A tryptophan sits at the heart of this binding site, on a strand just beyond a loop rich in acidic residues. It belongs to the immunity protein Imm1 from Lachnospiraceae, and the sequence here may be just one domain of that protein.

Target: MIVKKALYDEWKSNINYGGIVQVTSWDEVEKLIYSLDGLKHTQVIFTDEEEDSLICIGGGNEGFYNVYITLDDNESFYDLVNPYGRNDKVLHLVTGGQLGDFEEEICVTIDMVLLAAKTFCMEGVVEEDLTWNYRK

Starting antibody Fv: VH: EVQLQQSGAELVKPGASVKLSCTASGFTFTKYAIHWVKQRPEQGLEWIGRIRIGLGTIKYDPKFQGKATITADTSSNSAYLQLSSLTSEDTAVYYCSRTFNRDGADYWGQGTLVTVSA VL: DIQMTQSPSSLSASLGGKVTITCKASQDVYNNLAWYQHKPGKGPRLLIHYVDELQPGIPSRFSGSGSGRDYSFSISNLEPEDIATYYCLQNNYGPTFGGGTKLEIK

The predicted pose of the binder on its target:
Amino acid sequence: MIVKKALYDEWKSNINYGGIVQVTSWDEVEKLIYSLDGLKHTQVIFTDEEEDSLICIGGGNEGFYNVYITLDDNESFYDLVNPYGRNDKVLHLVTGGQLGDFEEEICVTIDMVLLAAKTFCMEGVVEEDLTWNYRK
Amino acid sequence: EVQLQQSGAELVKPGASVKLSCTASGFTFTKYAIHWVKQRPEQGLEWIGRIRIGLGTIKYDPKFQGKATITADTSSNSAYLQLSSLTSEDTAVYYCSRTFNRDGADYWGQGTLVTVSA
Amino acid sequence: DIQMTQSPSSLSASLGGKVTITCKASQDVYNNLAWYQHKPGKGPRLLIHYVDELQPGIPSRFSGSGSGRDYSFSISNLEPEDIATYYCLQNNYGPTFGGGTKLEIK
Repeated sequence: MIVKKALYDEWKSNINYGGIVQVTSWDEVEKLIYSLDGLKHTQVIFTDEEEDSLICIGGGNEGFYNVYITLDDNESFYDLVNPYGRNDKVLHLVTGGQLGDFEEEICVTIDMVLLAAKTFCMEGVVEEDLTWNYRK
Repeated sequence: EVQLQQSGAELVKPGASVKLSCTASGFTFTKYAIHWVKQRPEQGLEWIGRIRIGLGTIKYDPKFQGKATITADTSSNSAYLQLSSLTSEDTAVYYCSRTFNRDGADYWGQGTLVTVSA
Repeated sequence: DIQMTQSPSSLSASLGGKVTITCKASQDVYNNLAWYQHKPGKGPRLLIHYVDELQPGIPSRFSGSGSGRDYSFSISNLEPEDIATYYCLQNNYGPTFGGGTKLEIK
């Protein structure tokens, strides 16, 4: 597995008790993703020890997530696209402890999250069988 | 220097099979995908398929399912395209290329002409 | 299945001039769009990926733009070495080439 560590949040009122954990298996990654509920756990980042590549997964409230990948230390981004979402409709997700407005087009479900995360964490690449928006 | 060196031209009979090679040098082969692209005479480019070398996963355009078989051998840094049950429609130049992740194909082989002649 | 409609299929232009080629996708490709140059007897050459990102060594007289389903590629200050066939390619739904544009310089 290319990913070595996870940065997670854990909100108790206005204080983030989250931290960094080492990850060694897909099962550990999957557990952290499933812990996202948009309340206590609102964001998890998986990265390697080199720290120039990462996947960021936020949300979890009402079964919706926002996912992006950077492979170049935040110079450009791949946003996971929901092919059934509308770009003129907004959902409200909590990511990093902050309520935000997200176009429905970039609000994805757990099955898409798991597929994107597995490919990135195991191989360090962006899953070709999903739809991604490229931005700088 | 990055290079993709393709095997030589092939003259083959209808109904036969042919196996083309693409040998990589100057880069870490297992970090890339190798793609195969077809160009018939006076026609445009058609994507055949690709293999992600590190994962070993293969994807084909539906038009080439059953016609093309893509394989790779990491010990020789080579990818292969096998074409079966050849017809005149398979007469074309075949190119290999590499991609990193979802980036464009930055290096290409020189092409291999396959001629299918009765 | 995604279709890439490239226009025009051929064009002729003068040295030093400017040409523009368009590609229209049958659905949104979310900026996953590249442009290739192809000359007889050689492998294709990547010019631009992700709409407007020039590959190293490609002159700035090549440019790209667009979003959604509609993309454009331009060559300014045309030079004799620009005689080629040009292709767009999308790769968000398995790679699909446009039909190509043959450029001649008169």

Binder residues are marked heavy or light and numbered sequentially along each chain. Residues without a chain label belong to the target. All structures and binding effects are computed rather than measured, so they may be mistaken.

At the start, the heavy chain meets the target from Glu123 to Asp129, while the light chain follows the stretch through Trp132 to Lys136. Each variant is built on the best design so far, the template, and compared with it.

## Heavy 59 and light 53

Does heavy Lys59Arg + light Glu53Asp improve predicted binding?

Result: No, it's roughly neutral, and the template stays. Both replacements preserve charge, and the salt bridges survive: heavy 59 with Asp129, light 53 with Lys136. The shorter aspartate gives up hydrogen bonding to Tyr134 and packing against Tyr134 and Lys136. Meanwhile heavy Arg52 gains a salt bridge with Glu128, so gains and losses may cancel.

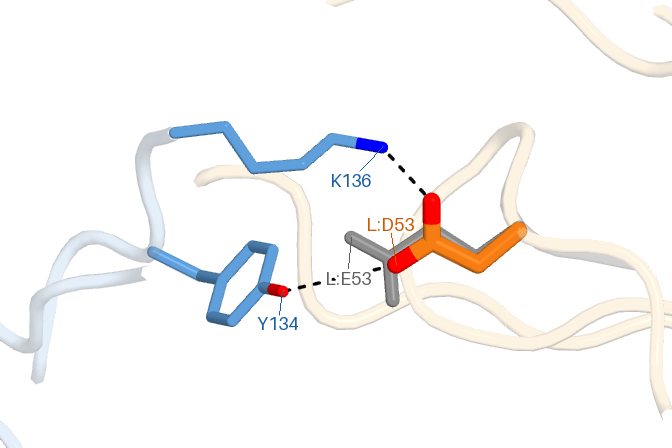
Light Glu53Asp beside Tyr134 and Lys136, with the old side chain gray, the new one orange and target residues blue. In every panel, a dashed line is a polar contact in that particular model; the text goes by what most predictions agree on, which may be fewer bonds.

## Heavy 57 and light 95

If heavy Thr57Ile + light Pro95Arg were built, would it be expected to beat the template?

Result: Most likely, yes, and both replacements are carried forward. Neither original residue has a lasting target contact, nor does heavy Ile57. Light Arg95, in CDR-L3, forms a salt bridge with Glu128, although heavy Asn101 stops packing against Leu71. Adding positive charge beside an acidic loop is a plausible explanation, but neither replacement is tested alone.

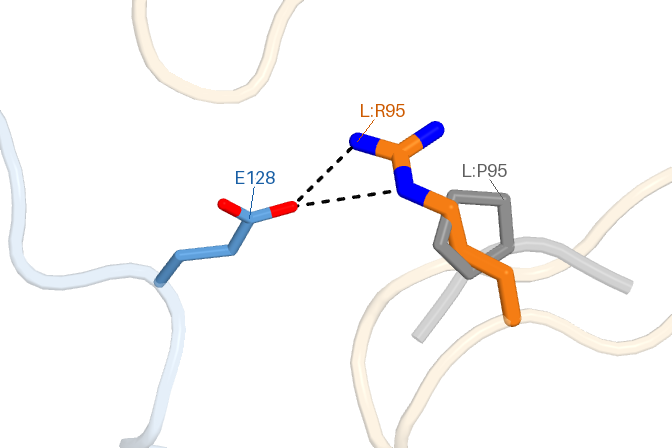
Light Pro95Arg with the target's Glu128.

## Light 31

What is the predicted verdict on light Asn31Arg: tighter, looser or the same?

Result: Much looser. The asparagine in CDR-L1 hydrogen-bonds to the backbone of Tyr134, whereas arginine only grazes that residue. Light Tyr30 also loses its backbone hydrogen bond to Tyr134, and light Asp52 its salt bridge with Lys136. A short polar side chain seems to let this loop sit close to the strand.

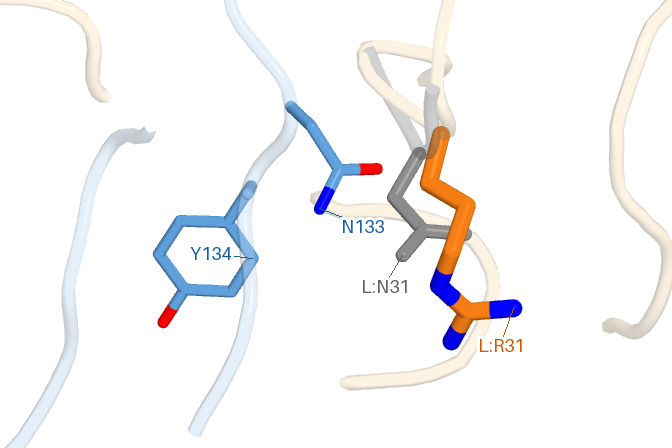
Light Asn31Arg next to Asn133 and Tyr134.

## Light 30

Would light Tyr30Phe hurt the binder's modelled grip?

Result: Yes, it would weaken it greatly. Phenylalanine still packs against Val81, Glu105, Thr131 and Asn133, and keeps the backbone bond to Tyr134. What disappears is the hydrogen bond to Glu105. The tyrosine hydroxyl therefore looks important, perhaps because a carboxylate beside a ring needs a polar partner.

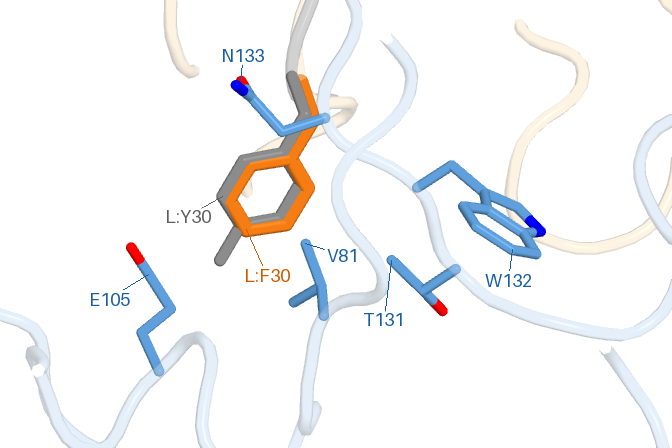
Light Tyr30Phe among Val81, Glu105, Thr131, Trp132 and Asn133.

## Heavy 100

Is heavy Phe100Tyr predicted to improve binding?

Result: No, it makes little difference, and the template is unchanged. This CDR-H3 phenylalanine only brushes Val125, and tyrosine finds no stable partner. Neighbouring heavy Asn101 loses its hydrogen bond to the Val126 backbone, apparently at little cost.

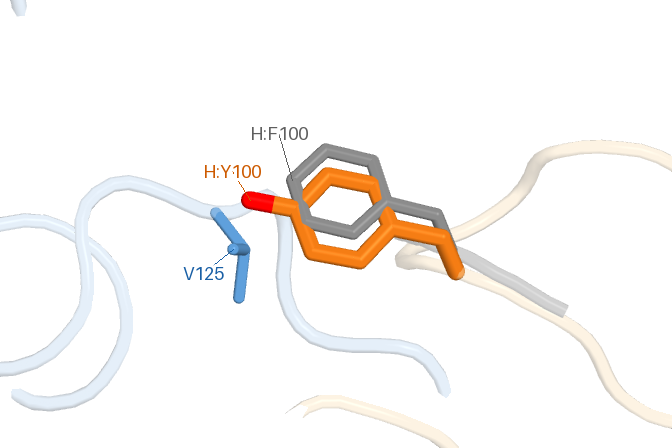
Heavy Phe100Tyr near Val125.

## Heavy 102

Should we expect heavy Arg102Val to outdo the template?

Result: Probably not; it would fall far short. In the template, this CDR-H3 arginine lies against Val126 and Trp132 and hydrogen-bonds to the backbone of Glu127, Glu128 and Leu130. Valine packs against Tyr78, Val126 and Glu128, but its side chain cannot donate hydrogen bonds. Light Tyr30 and light Asn31 also lose their bonds to Tyr134, suggesting that the arginine helps seat both chains.

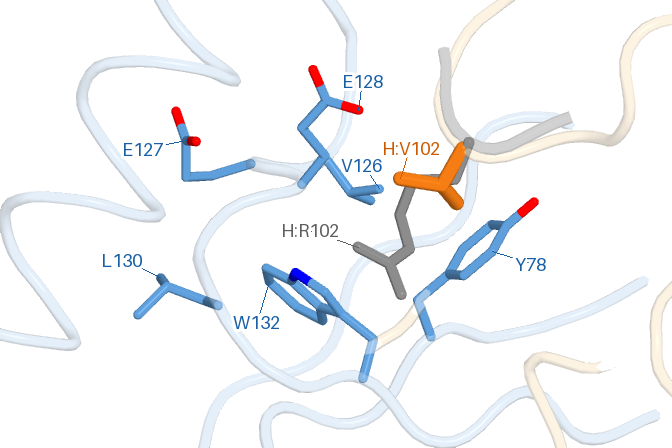
Heavy Arg102Val with Tyr78, Val126, Glu127, Glu128, Leu130 and Trp132.

## Light 30 again

Does light Tyr30Arg come out tighter, looser or the same in the prediction?

Result: Far looser. Arginine could in principle pair with Glu105, but the variant has no reliable modelled arrangement, so its contacts cannot be read. Taken with the phenylalanine outcome, this suggests that the position needs both ring and hydroxyl.

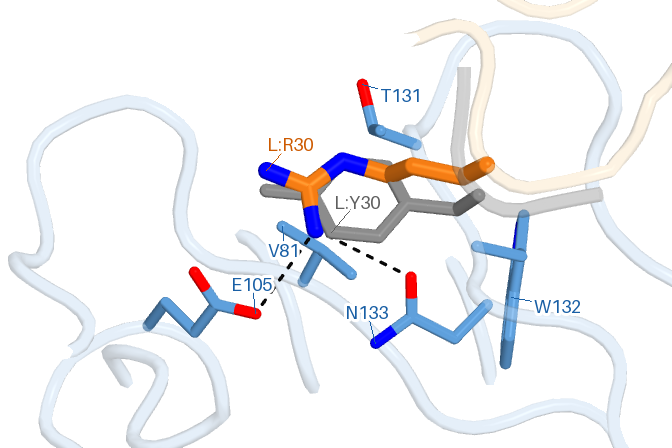
Light Tyr30Arg with Val81, Glu105, Thr131, Trp132 and Asn133.

## Heavy 52 and 102

Is heavy Arg52Tyr + heavy Arg102Phe expected to harm binding?

Result: Yes, severely. The pair removes the side chain that forms salt bridges with Glu123 and Glu127, along with the one that bonds to the loop's backbone. No trustworthy binding geometry emerges. Losing positive charge against an acidic surface may be responsible, though the blame cannot be divided between the replacements.

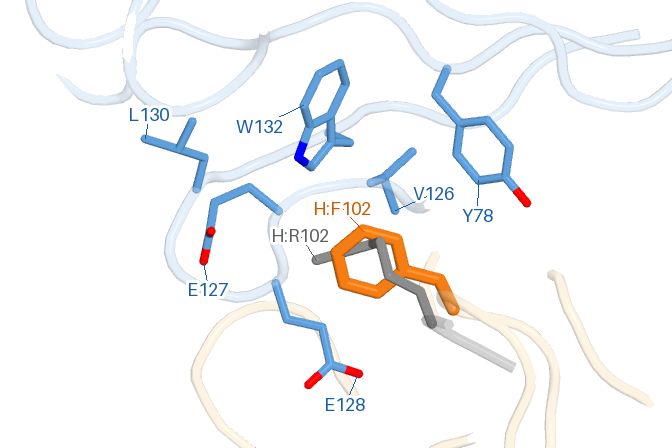
Heavy Arg102Phe with Tyr78, Val126, Glu127, Glu128, Leu130 and Trp132.

## Light 53

Does light Glu53Gln improve computed binding?

Result: No, it makes binding worse. Glutamine keeps the hydrogen bond to Tyr134 and rests against Lys136, but cannot form glutamate's salt bridge with that lysine. Light Asp52 loses its bridge to Lys136 too. Since aspartate was tolerated in the earlier paired variant, charge seems to matter more than length at this CDR-L2 position.

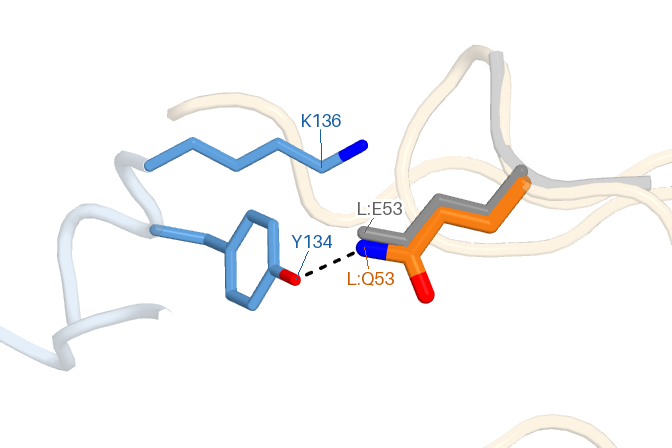
Light Glu53Gln beside Tyr134 and Lys136.

## Light 94

Would a light Gly94Pro variant be predicted to beat the template?

Result: Probably not; it would trail by a wide margin. Neither residue holds a steady contact with the target. Yet light Asn92 loses its packing on Thr131 and its hydrogen bond to the Trp132 backbone, and light Tyr50 loses its bond to Tyr78. Rigid proline may deny CDR-L3 a shape that glycine allows.

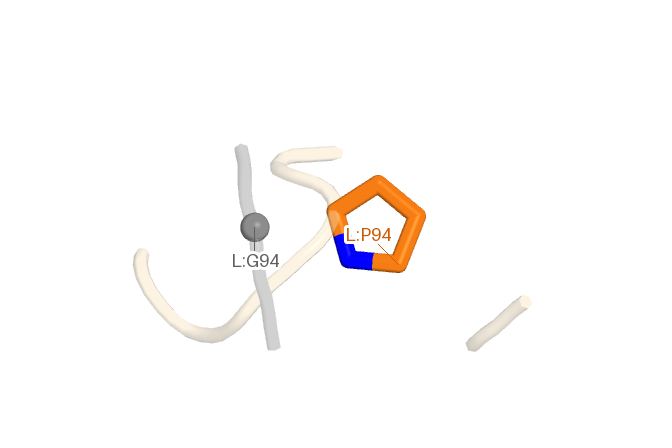
Light Gly94Pro, with no target residue close enough to draw.

## Light 50

Is light Tyr50Phe modelled as tighter, looser or the same?

Result: About the same, so the template keeps its tyrosine. The hydrogen bond to Tyr78 goes, but the ring still packs against Tyr78 and Tyr134, and heavy Arg102 gains packing on Tyr78. Unlike at light 30, the hydroxyl here appears dispensable.

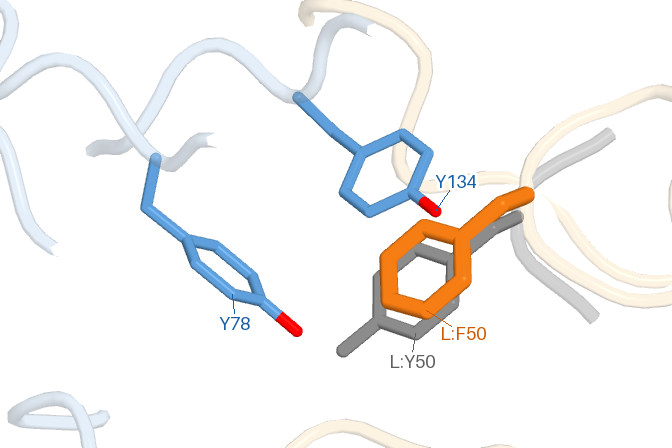
Light Tyr50Phe with Tyr78 and Tyr134.

## Heavy 54

Would heavy Gly54Ser loosen the predicted grip?

Result: No, it would strengthen it, and the variant becomes the template. Glycine at this CDR-H2 position makes no lasting contact, while serine hydrogen-bonds to Glu123 on the target's helix. Heavy Asn101 also gains a hydrogen bond to Tyr78. A small donor plausibly suits the nearby carboxylate without crowding it.

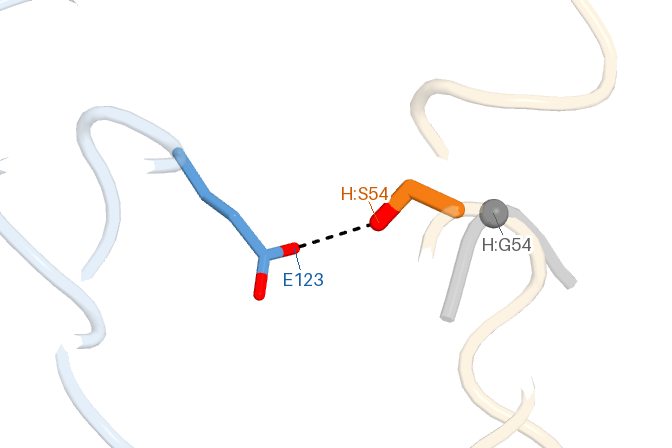
Heavy Gly54Ser with Glu123.

## Light 93

Does light Tyr93Gln improve the modelled binding?

Result: No, it makes it much worse. Tyrosine packs against Thr131, and glutamine fails to keep that contact. Light Asn92 also comes off Thr131, and heavy Arg102 loses its bonds to the backbone of Glu127 and Leu130. The ring may brace the region where the two chains meet the target.

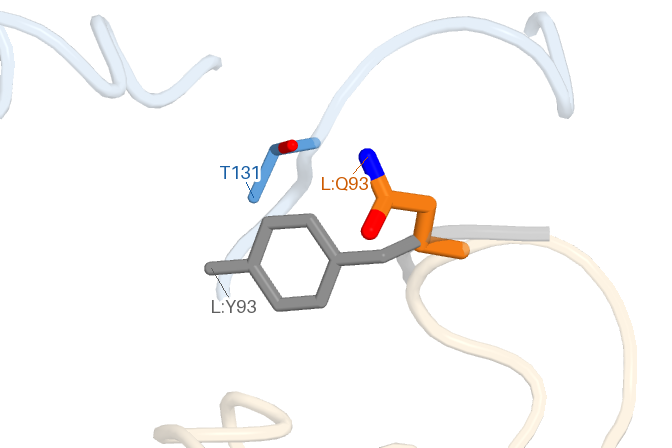
Light Tyr93Gln beside Thr131.

## Heavy 102 again

If heavy Arg102Pro were made, would we expect it to surpass the template?

Result: Probably not; it would be far behind. The complex cannot be placed with confidence. Like valine and phenylalanine, proline has no side-chain donors to replace arginine's bonds to the target backbone, and it may also distort CDR-H3.

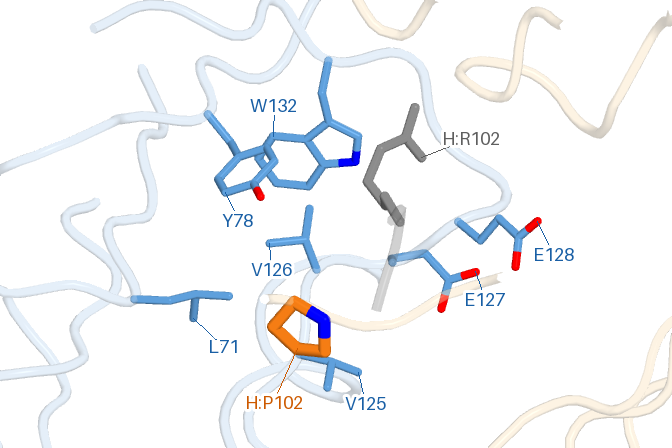
Heavy Arg102Pro laid onto the earlier design's pose, with Leu71, Tyr78, Val125, Val126, Glu127, Glu128 and Trp132.

## Heavy 50

What is the computed verdict on heavy Arg50Tyr: tighter, looser or the same?

Result: Tighter, and the replacement is kept. In CDR-H2, arginine's salt bridges with Glu128 and Asp129 give way to packing against Glu128 and a hydrogen bond to Asp129. Heavy Lys59 gains packing on Asp129 as well. With light Arg95 and heavy Lys59 already pairing with these acids, a snug polar ring may be worth more than another charge.

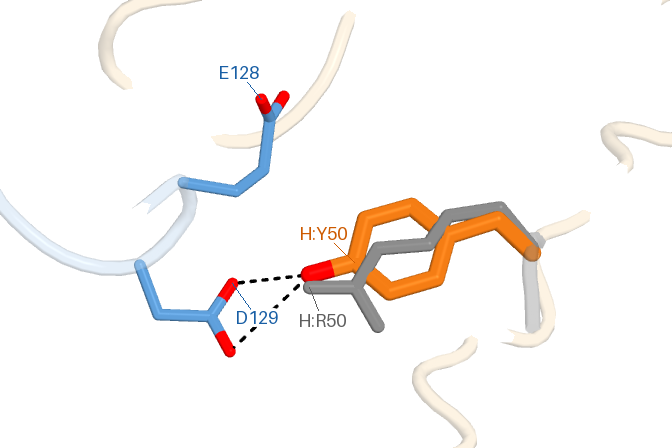
Heavy Arg50Tyr with Glu128 and Asp129.

## What this target wants

The best design carries heavy Arg50Tyr + heavy Gly54Ser + heavy Thr57Ile + light Pro95Arg. It is predicted to bind far better than the starting antibody, with a confidently modelled interface, although heavy Ser54's bond to Glu123 is not among its steady contacts.

Final design: VH: EVQLQQSGAELVKPGASVKLSCTASGFTFTKYAIHWVKQRPEQGLEWIGYIRISLGIIKYDPKFQGKATITADTSSNSAYLQLSSLTSEDTAVYYCSRTFNRDGADYWGQGTLVTVSA VL: DIQMTQSPSSLSASLGGKVTITCKASQDVYNNLAWYQHKPGKGPRLLIHYVDELQPGIPSRFSGSGSGRDYSFSISNLEPEDIATYYCLQNNYGRTFGGGTKLEIK

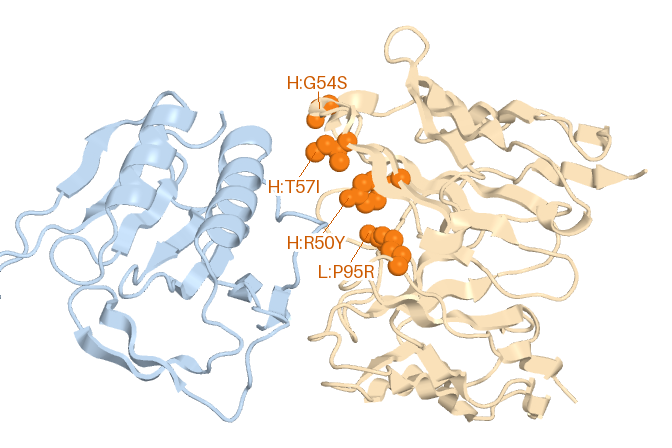
The whole final complex, with the target pale blue, the binder pale orange and side chains that differ from the start as orange spheres.

The predictions favor a binder that grips the target's exposed backbone. Heavy Arg102 does this along the acidic loop while leaning on Trp132. Light Tyr30, Asn31, Asn32 and Asn92 do it along the strand, at Trp132 and Tyr134.

Around that core, they favor tyrosine at light 30 for Glu105, a ring at light 93 for Thr131, either tyrosine or phenylalanine at light 50, and an acid at light 53 facing Lys136. The acidic patch suits a mixture: positive charges at heavy 52, heavy 59 and light 95, with neutral hydrogen-bond donors at heavy 50 and heavy 54.

They argue against hydrophobic replacements for heavy Arg102, arginine at light 30 or 31, neutralizing light 53, and proline at light 94, which can disturb the interface without touching the target.